# Fitting a nanobody to a helical surface of podocin

A surface that mixes hydrocarbon with charge sets a binder two tasks. It must cover the nonpolar side chains closely, and it must compensate any polar group that it deprives of water. This site on podocin from pit vipers (Crotalinae) poses both, with leucines, isoleucines and a tryptophan lying among lysine, aspartate and asparagines, mostly on helices. The binder is a 113-residue nanobody.

The target, possibly a single domain of the protein: MILLHSRLSLQIFTKDPLIIDVDGVIYYRVQDAFLAVTKISDVDAATNLLAKAIMKNTLGAQTLSHLISDREKIAKEIQVLLDNITRDWGVKVEHVEIKNVKTQVNVRGSV

The starting nanobody: EVQLVESGGGVVQPGGSLRLSCVASRIIGRLEIVAWYRQTPGNQRDWLATITNDGDVFYADSVKGRFTVSRDNAKNTVYLQMNSLRPEDTALYYCRDQIKDYWGQGTLVTVSS

All structures and outcomes here are computed, and none is measured. Residues are numbered sequentially along each chain, not by an antibody scheme. Each round makes one edit to the best design so far and is judged against it.

At the start, the nanobody's binding loops (CDRs) meet the helices, with its Ile33 and Phe58 against target Leu50. Its framework contributes too: Trp47 rests on target Trp89, Tyr37 hydrogen-bonds to target Asp88, and Asp46 forms a salt bridge with target Lys39.

## Round 1: Ile33→Val

Ile33→Val, in CDR1, reduces predicted binding. Isoleucine lies against target Leu50, Ala53 and Ile54, whereas valine, one carbon smaller, only grazes Leu50. Binder Asp61 also loses its hold on target Ser41. The shorter side chain probably leaves this nonpolar patch underfilled, and Ile33 stays.

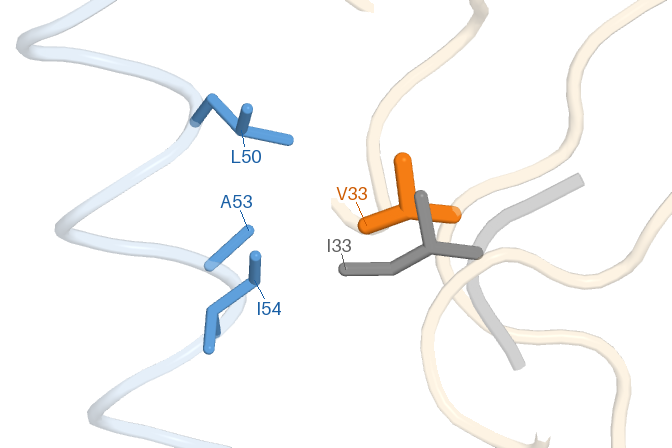
Ile33→Val beside target Leu50, Ala53 and Ile54, with the old side chain gray, the new one orange and target residues blue. Throughout, dashed lines are the polar contacts of just the one model drawn; the text counts only contacts that most of the models share.

## Round 2: Asp56→Thr

With Asp56→Thr in CDR2, predicted binding is improved. Aspartate has no lasting partner, but threonine settles against target Leu49, plausibly because its methyl group suits a leucine better than a carboxylate does.

Elsewhere, binder Ile33 trades target Ala53 for Ile85, binder Asn53 meets target Asn57, and binder Arg96 hydrogen-bonds to target Asn84. The salt bridge from binder Asp54 to target Lys56 is lost. Thr56 is carried forward.

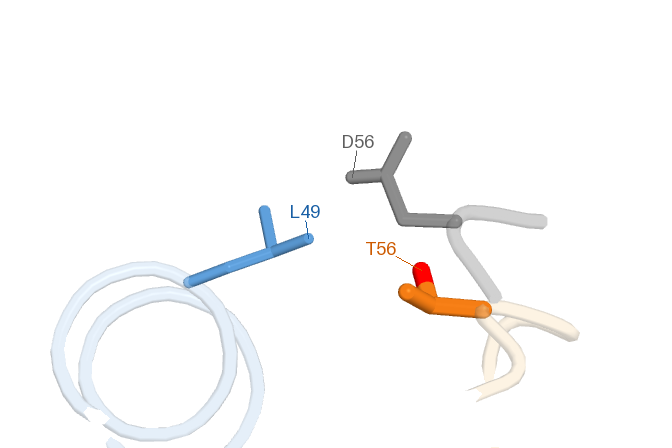
Asp56→Thr beside target Leu49.

## Round 3: Asn53→Asp

Asn53→Asp, also in CDR2, gives a poorer predicted binder. Asparagine rests against target Asn57, while aspartate holds no steady contact. Binder Lys64 gains a hydrogen bond to target Ser41, but binder Ile33, Thr56 and Phe58 lose target Ile85, Leu49 and Trp89, respectively. The two side chains are similar in shape, so the added charge or the lost hydrogen-bond donor is the likely cause. Asn53 remains.

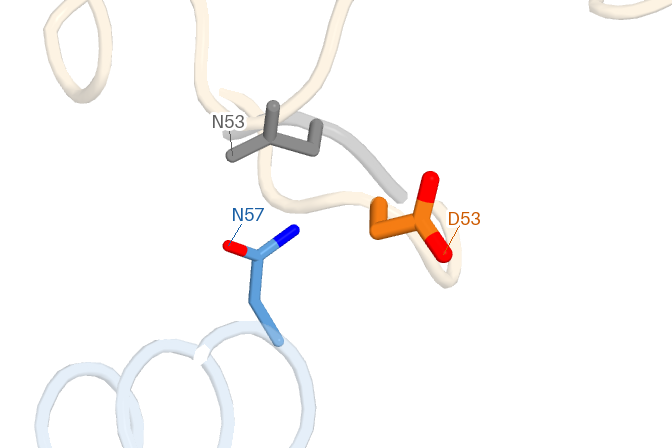
Asn53→Asp beside target Asn57.

## Round 4: Thr52→Met

Thr52→Met in CDR2 is predicted to weaken binding. Threonine sits against target Ala53, and methionine extends to Leu50 and Ile54 as well. Broader contact is therefore no guarantee of a gain. The longer side chain may crowd the interface, and Thr52 is retained.

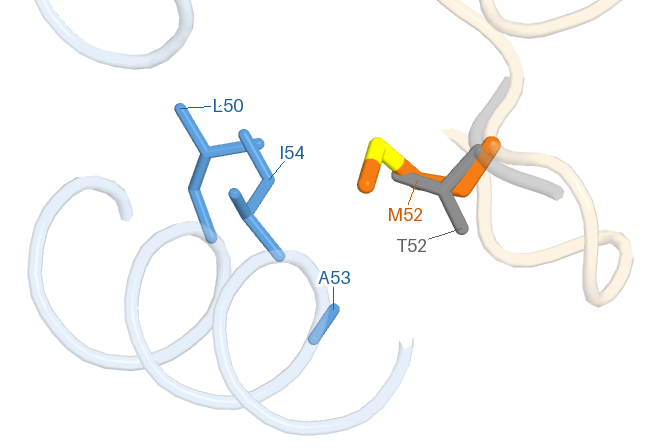
Thr52→Met beside target Leu50, Ala53 and Ile54.

## Round 5: Phe58→Asn

The Phe58→Asn variant, another change in CDR2, is predicted to bind much more weakly. The phenyl ring lies among target Ala46, Leu49, Leu50 and Trp89. Asparagine keeps Ala46 and Trp89 and hydrogen-bonds to the Ala46 backbone, but leaves both leucines. Binder Arg96 also releases target Asn84. The new bond seems poor compensation for lost hydrophobic packing, so Phe58 stays.

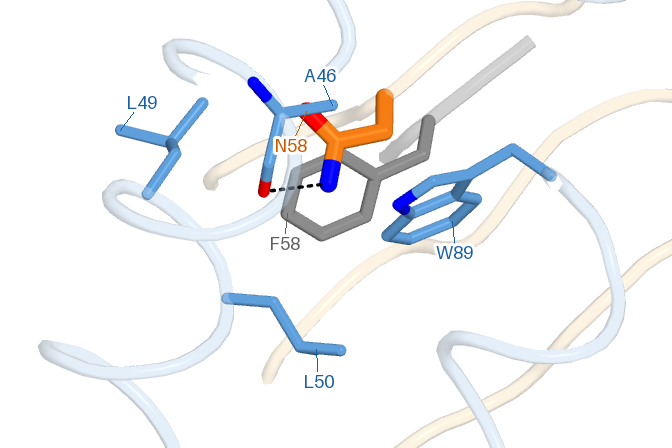
Phe58→Asn among target Ala46, Leu49, Leu50 and Trp89.

## Round 6: Ile99→Thr

Ile99→Thr in CDR3 is predicted to strengthen binding. Isoleucine presses against target Leu81, which threonine only brushes, and binder Ile33 now reaches that leucine. Shrinking one side chain may let another seat more fully. Thr99 joins Thr56 in the best design so far.

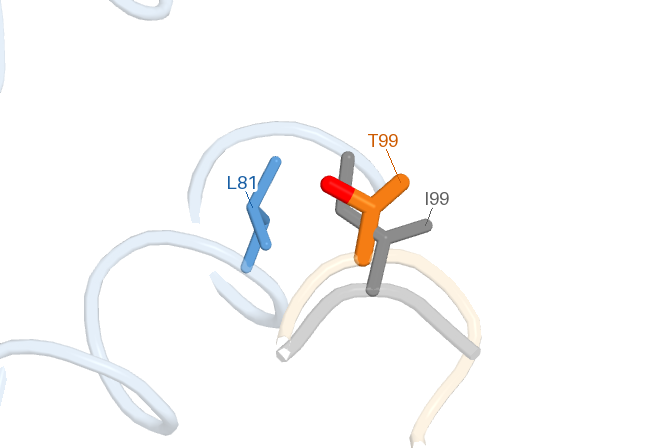
Ile99→Thr beside target Leu81.

## Round 7: Arg96→Tyr

After Arg96→Tyr in CDR3, predicted binding is essentially unchanged. Arginine's hydrogen bond to target Asn84 disappears, and tyrosine finds no regular partner. That bond apparently adds little, as often happens when water can substitute. With nothing gained, Arg96 is kept.

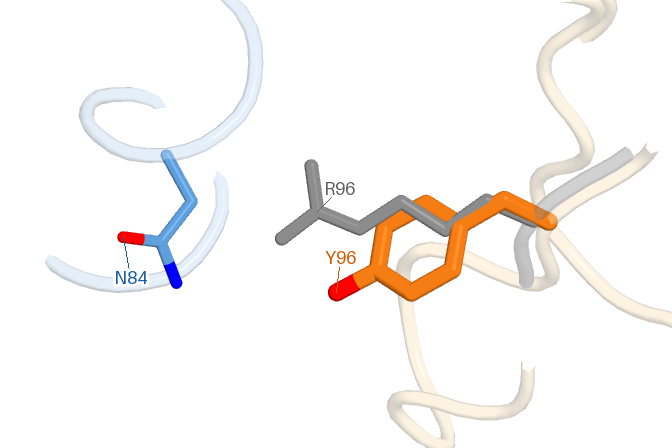
Arg96→Tyr beside target Asn84.

## Round 8: Tyr59→Phe

Tyr59→Phe in CDR2 sharply reduces predicted binding. Tyrosine only skims target Ile40, and phenylalanine skims Lys39 and Ile40, so direct contacts do not explain the drop. Binder Ile33 loses target Leu81 and binder Phe58 loses target Trp89, which suggests that removing the hydroxyl acts indirectly. Tyr59 remains.

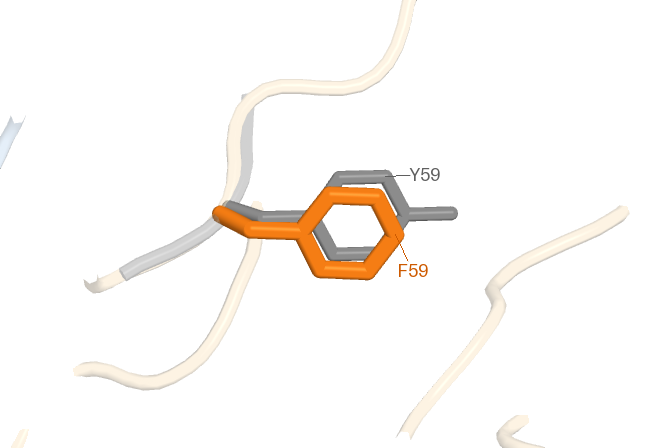
Tyr59→Phe, with no target residue near enough to draw.

## Round 9: Ile33→Leu

Ile33→Leu makes a far poorer predicted binder. Isoleucine by now lies against target Ile54, Leu81 and Ile85. With leucine the nanobody docks differently, and this side chain meets target Leu49, Leu50 and Trp89 instead. Leucine is the same size but branches farther from the backbone. Together with the valine result, this suggests that both length and branching matter, and Ile33 is retained.

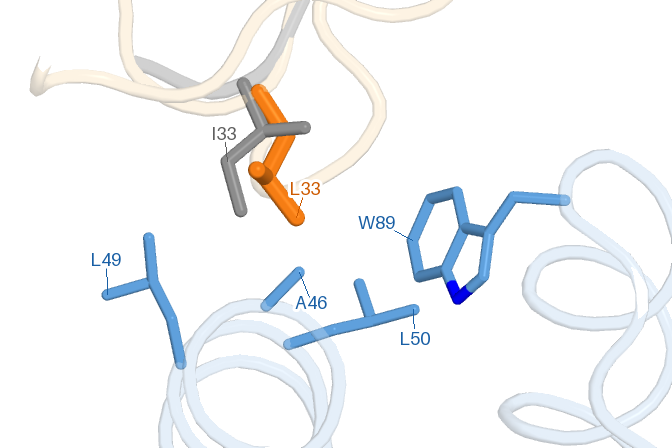
Ile33→Leu near target Ala46, Leu49, Leu50 and Trp89, with the old binder laid onto the new pose.

## Round 10: Phe58→Gly

Predicted binding is greatly reduced by Phe58→Gly. The ring's contacts with target Ala46, Leu49, Leu50 and Trp89 give way to a complex too uncertain to interpret. Glycine has no side chain to fill that space and may also loosen the backbone. The edit is dropped.

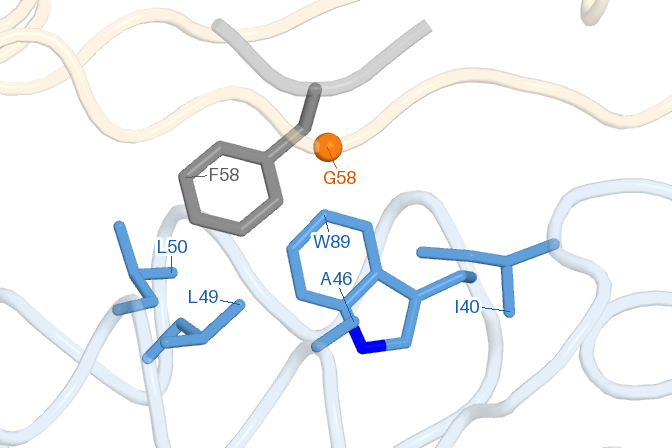
Phe58→Gly with target Ile40, Ala46, Leu49, Leu50 and Trp89.

## Round 11: Thr52→Ile

Thr52→Ile is predicted to weaken binding severely. The nanobody shifts, carrying this position from target Ala53 to Ala46 and Leu49. Binder Ile33 gains target Leu50 but loses Leu81 and Ile85, and the salt bridge from binder Asp46 to target Lys39 breaks. Isoleucine branches like threonine, so its extra bulk or missing hydroxyl is the probable cause. Thr52 stays.

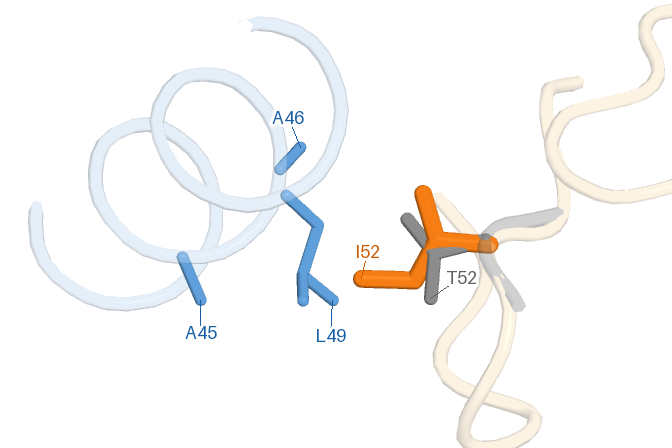
Thr52→Ile near target Ala45, Ala46 and Leu49, with the old binder laid onto the new pose.

## Round 12: Phe58→Trp

With Phe58→Trp, the nanobody is predicted to bind far more weakly. No dependable placement emerges, so new contacts cannot be assigned. Tryptophan is still aromatic, but its double ring may be too large for the space between the target's leucines and Trp89. Phe58 is kept.

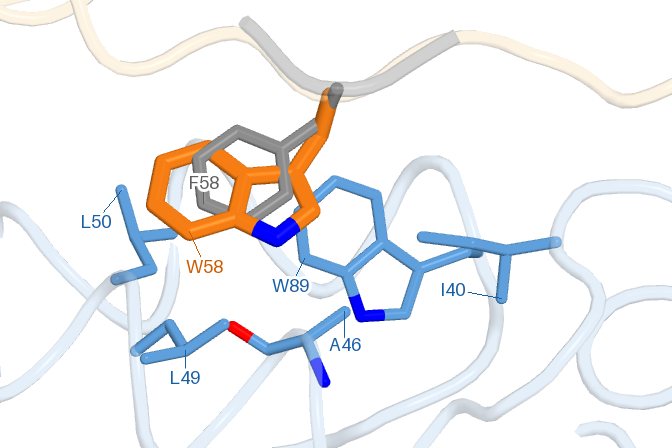
Phe58→Trp with target Ile40, Ala46, Leu49, Leu50 and Trp89.

## Round 13: Tyr59→Arg

Tyr59→Arg leaves predicted binding about level. Like tyrosine, arginine makes only glancing contact with target Ile40. The ring is thus dispensable here. Both tolerated residues have a polar tip that phenylalanine lacks, which may matter, although the contacts do not show why. The best design so far keeps Tyr59.

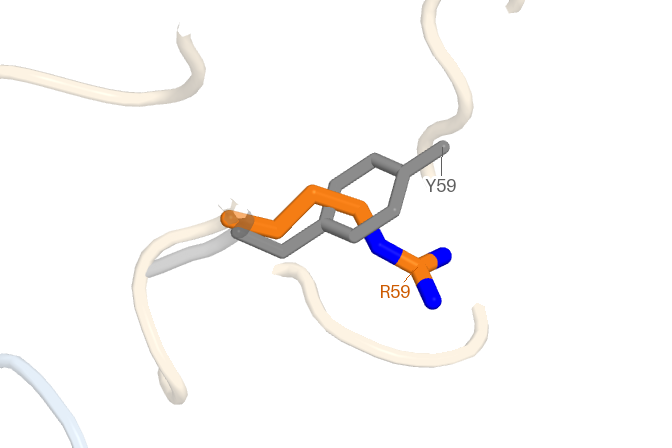
Tyr59→Arg, with no target residue near enough to draw.

## Round 14: Arg96→Ser

Arg96→Ser makes little difference to predicted binding. Serine loses the hydrogen bond to target Asn84, and binder Gln98 loses one to target Asp88. Since both a small side chain and a large one can replace arginine, this position seems to bear little load. The edit is not adopted.

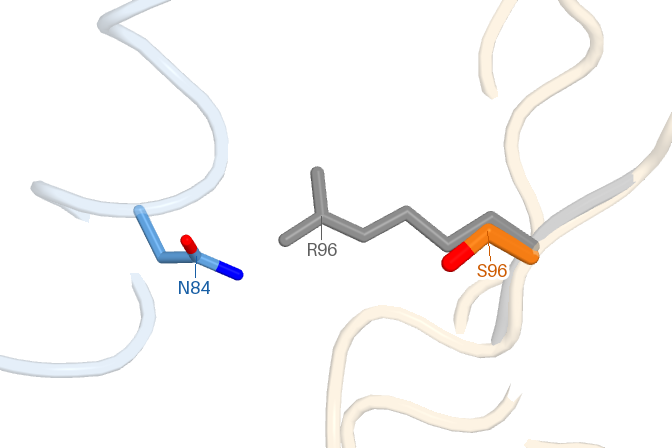
Arg96→Ser beside target Asn84.

## Round 15: Thr52→His

The Thr52→His variant is a much poorer predicted binder. Whereas threonine rests on target Ala53, histidine leaves the docking unresolved. Methionine, isoleucine and histidine differ in chemistry but are all larger than threonine, which points to limited room. Thr52 remains.

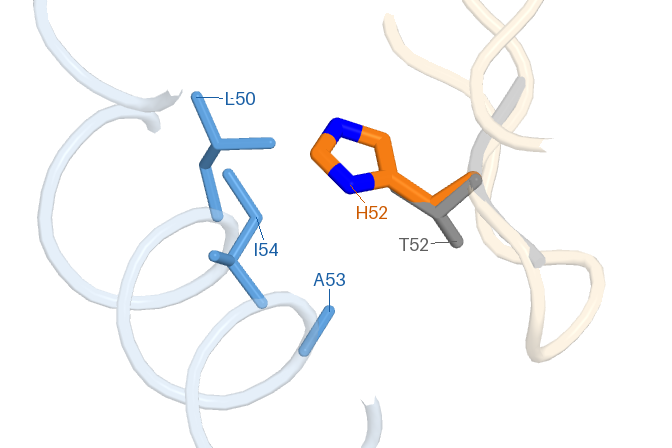
Thr52→His near target Leu50, Ala53 and Ile54, with the variant laid onto the earlier design's pose.

## Round 16: Thr50→Asn

For Thr50→Asn in CDR2, predicted binding holds roughly steady. Threonine lightly touches target Ile85 and Asp88, and asparagine lightly touches Ile85 and Trp89. Neither small polar residue appears to engage the target enough to matter, and Thr50 stays.

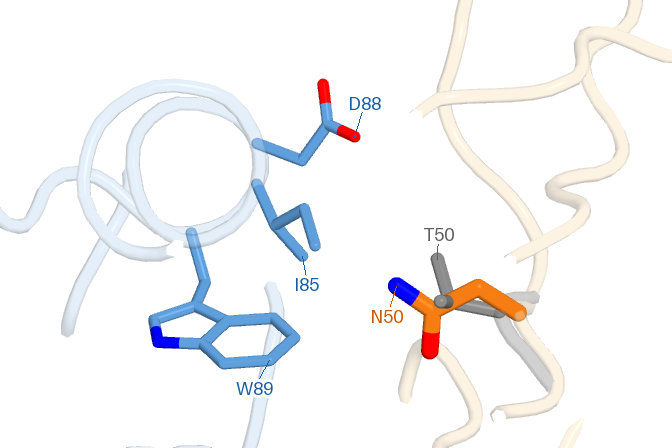
Thr50→Asn beside target Ile85, Asp88 and Trp89.

## Round 17: Gln98→His

The Gln98→His variant, in CDR3, is predicted to bind more tightly. Glutamine lies against target Ile85 and hydrogen-bonds to Asp88, with a backbone hydrogen bond to Asn84. Histidine keeps Ile85 and bonds to Asn84, but gives up Asp88. These contacts alone do not explain the gain, though a rigid ring may pack at a lower cost in flexibility. His98 is carried forward.

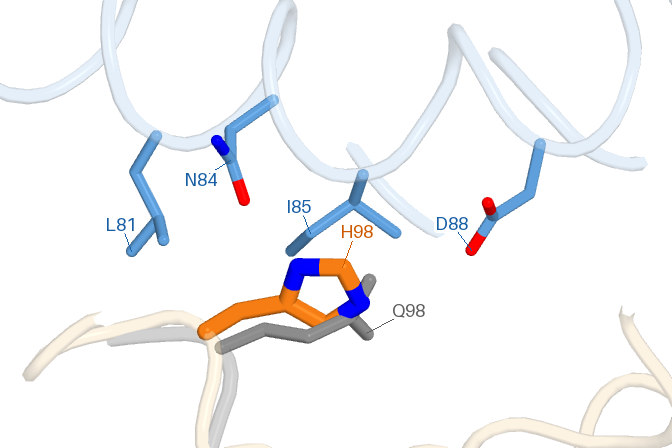
Gln98→His beside target Leu81, Asn84, Ile85 and Asp88.

## Round 18: Phe58→Ile

Predicted binding is nearly unchanged by Phe58→Ile. Isoleucine keeps target Ala46, Leu50 and Trp89 but loses Leu49. Binder His98 gains a hydrogen bond to target Asp88, while binder Ala60 leaves target Lys39. Set beside asparagine, glycine and tryptophan, this suggests that moderate nonpolar bulk matters more than aromaticity. Phe58 is retained.

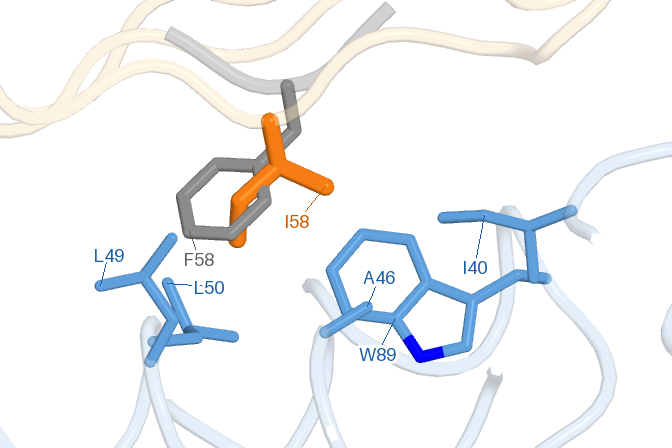
Phe58→Ile with target Ile40, Ala46, Leu49, Leu50 and Trp89.

## Round 19: Asp101→Gln

Asp101→Gln in CDR3 has no clear effect on predicted binding. Aspartate has no persistent target contact, and glutamine just reaches target Asn84. Charge seems unimportant at this peripheral position, and Asp101 stays.

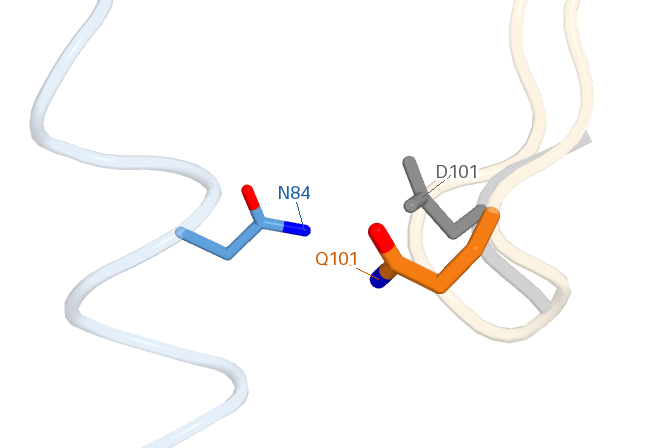
Asp101→Gln beside target Asn84.

## The resulting design

The best design overall combines Asp56→Thr, Ile99→Thr and Gln98→His. It is a far better predicted binder than the starting nanobody, and its interface is modelled with confidence.

Its sequence: EVQLVESGGGVVQPGGSLRLSCVASRIIGRLEIVAWYRQTPGNQRDWLATITNDGTVFYADSVKGRFTVSRDNAKNTVYLQMNSLRPEDTALYYCRDHTKDYWGQGTLVTVSS

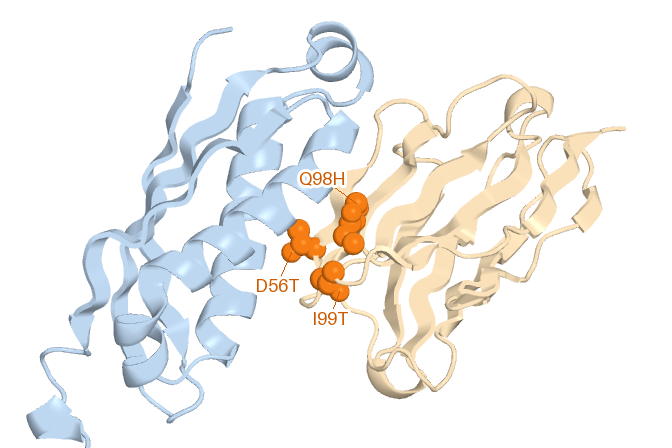
The whole final complex, with the target pale blue, the binder pale orange and side chains that differ from the start as orange spheres.

## What this target wants from a binder

The predictions favor closely fitted nonpolar side chains at two binder positions. Position 33 prefers isoleucine against target Ile54, Leu81 and Ile85. Position 58 takes phenylalanine or isoleucine against target Ala46, Leu50 and Trp89.

Around them, the predictions favor modest, uncharged binder residues: Thr52 against target Ala53, Asn53 against target Asn57, Thr56 against target Leu49, His98 against target Asn84 and Ile85, and Thr99 near target Leu81. Binder positions 50, 96 and 101 tolerate the replacements tried. Framework Tyr37, Asp46, Trp47 and Asp61 engage the target around Lys39, Asp88 and Trp89, but are never edited, so their individual worth is untested.

In the binder, the predictions argue against enlarging position 52, placing aspartate at 53 or 56, shortening or rebranching Ile33, and making position 58 tiny, polar or oversized. They also disfavor phenylalanine at 59, a reminder that a conservative edit at the edge of an interface can be costly.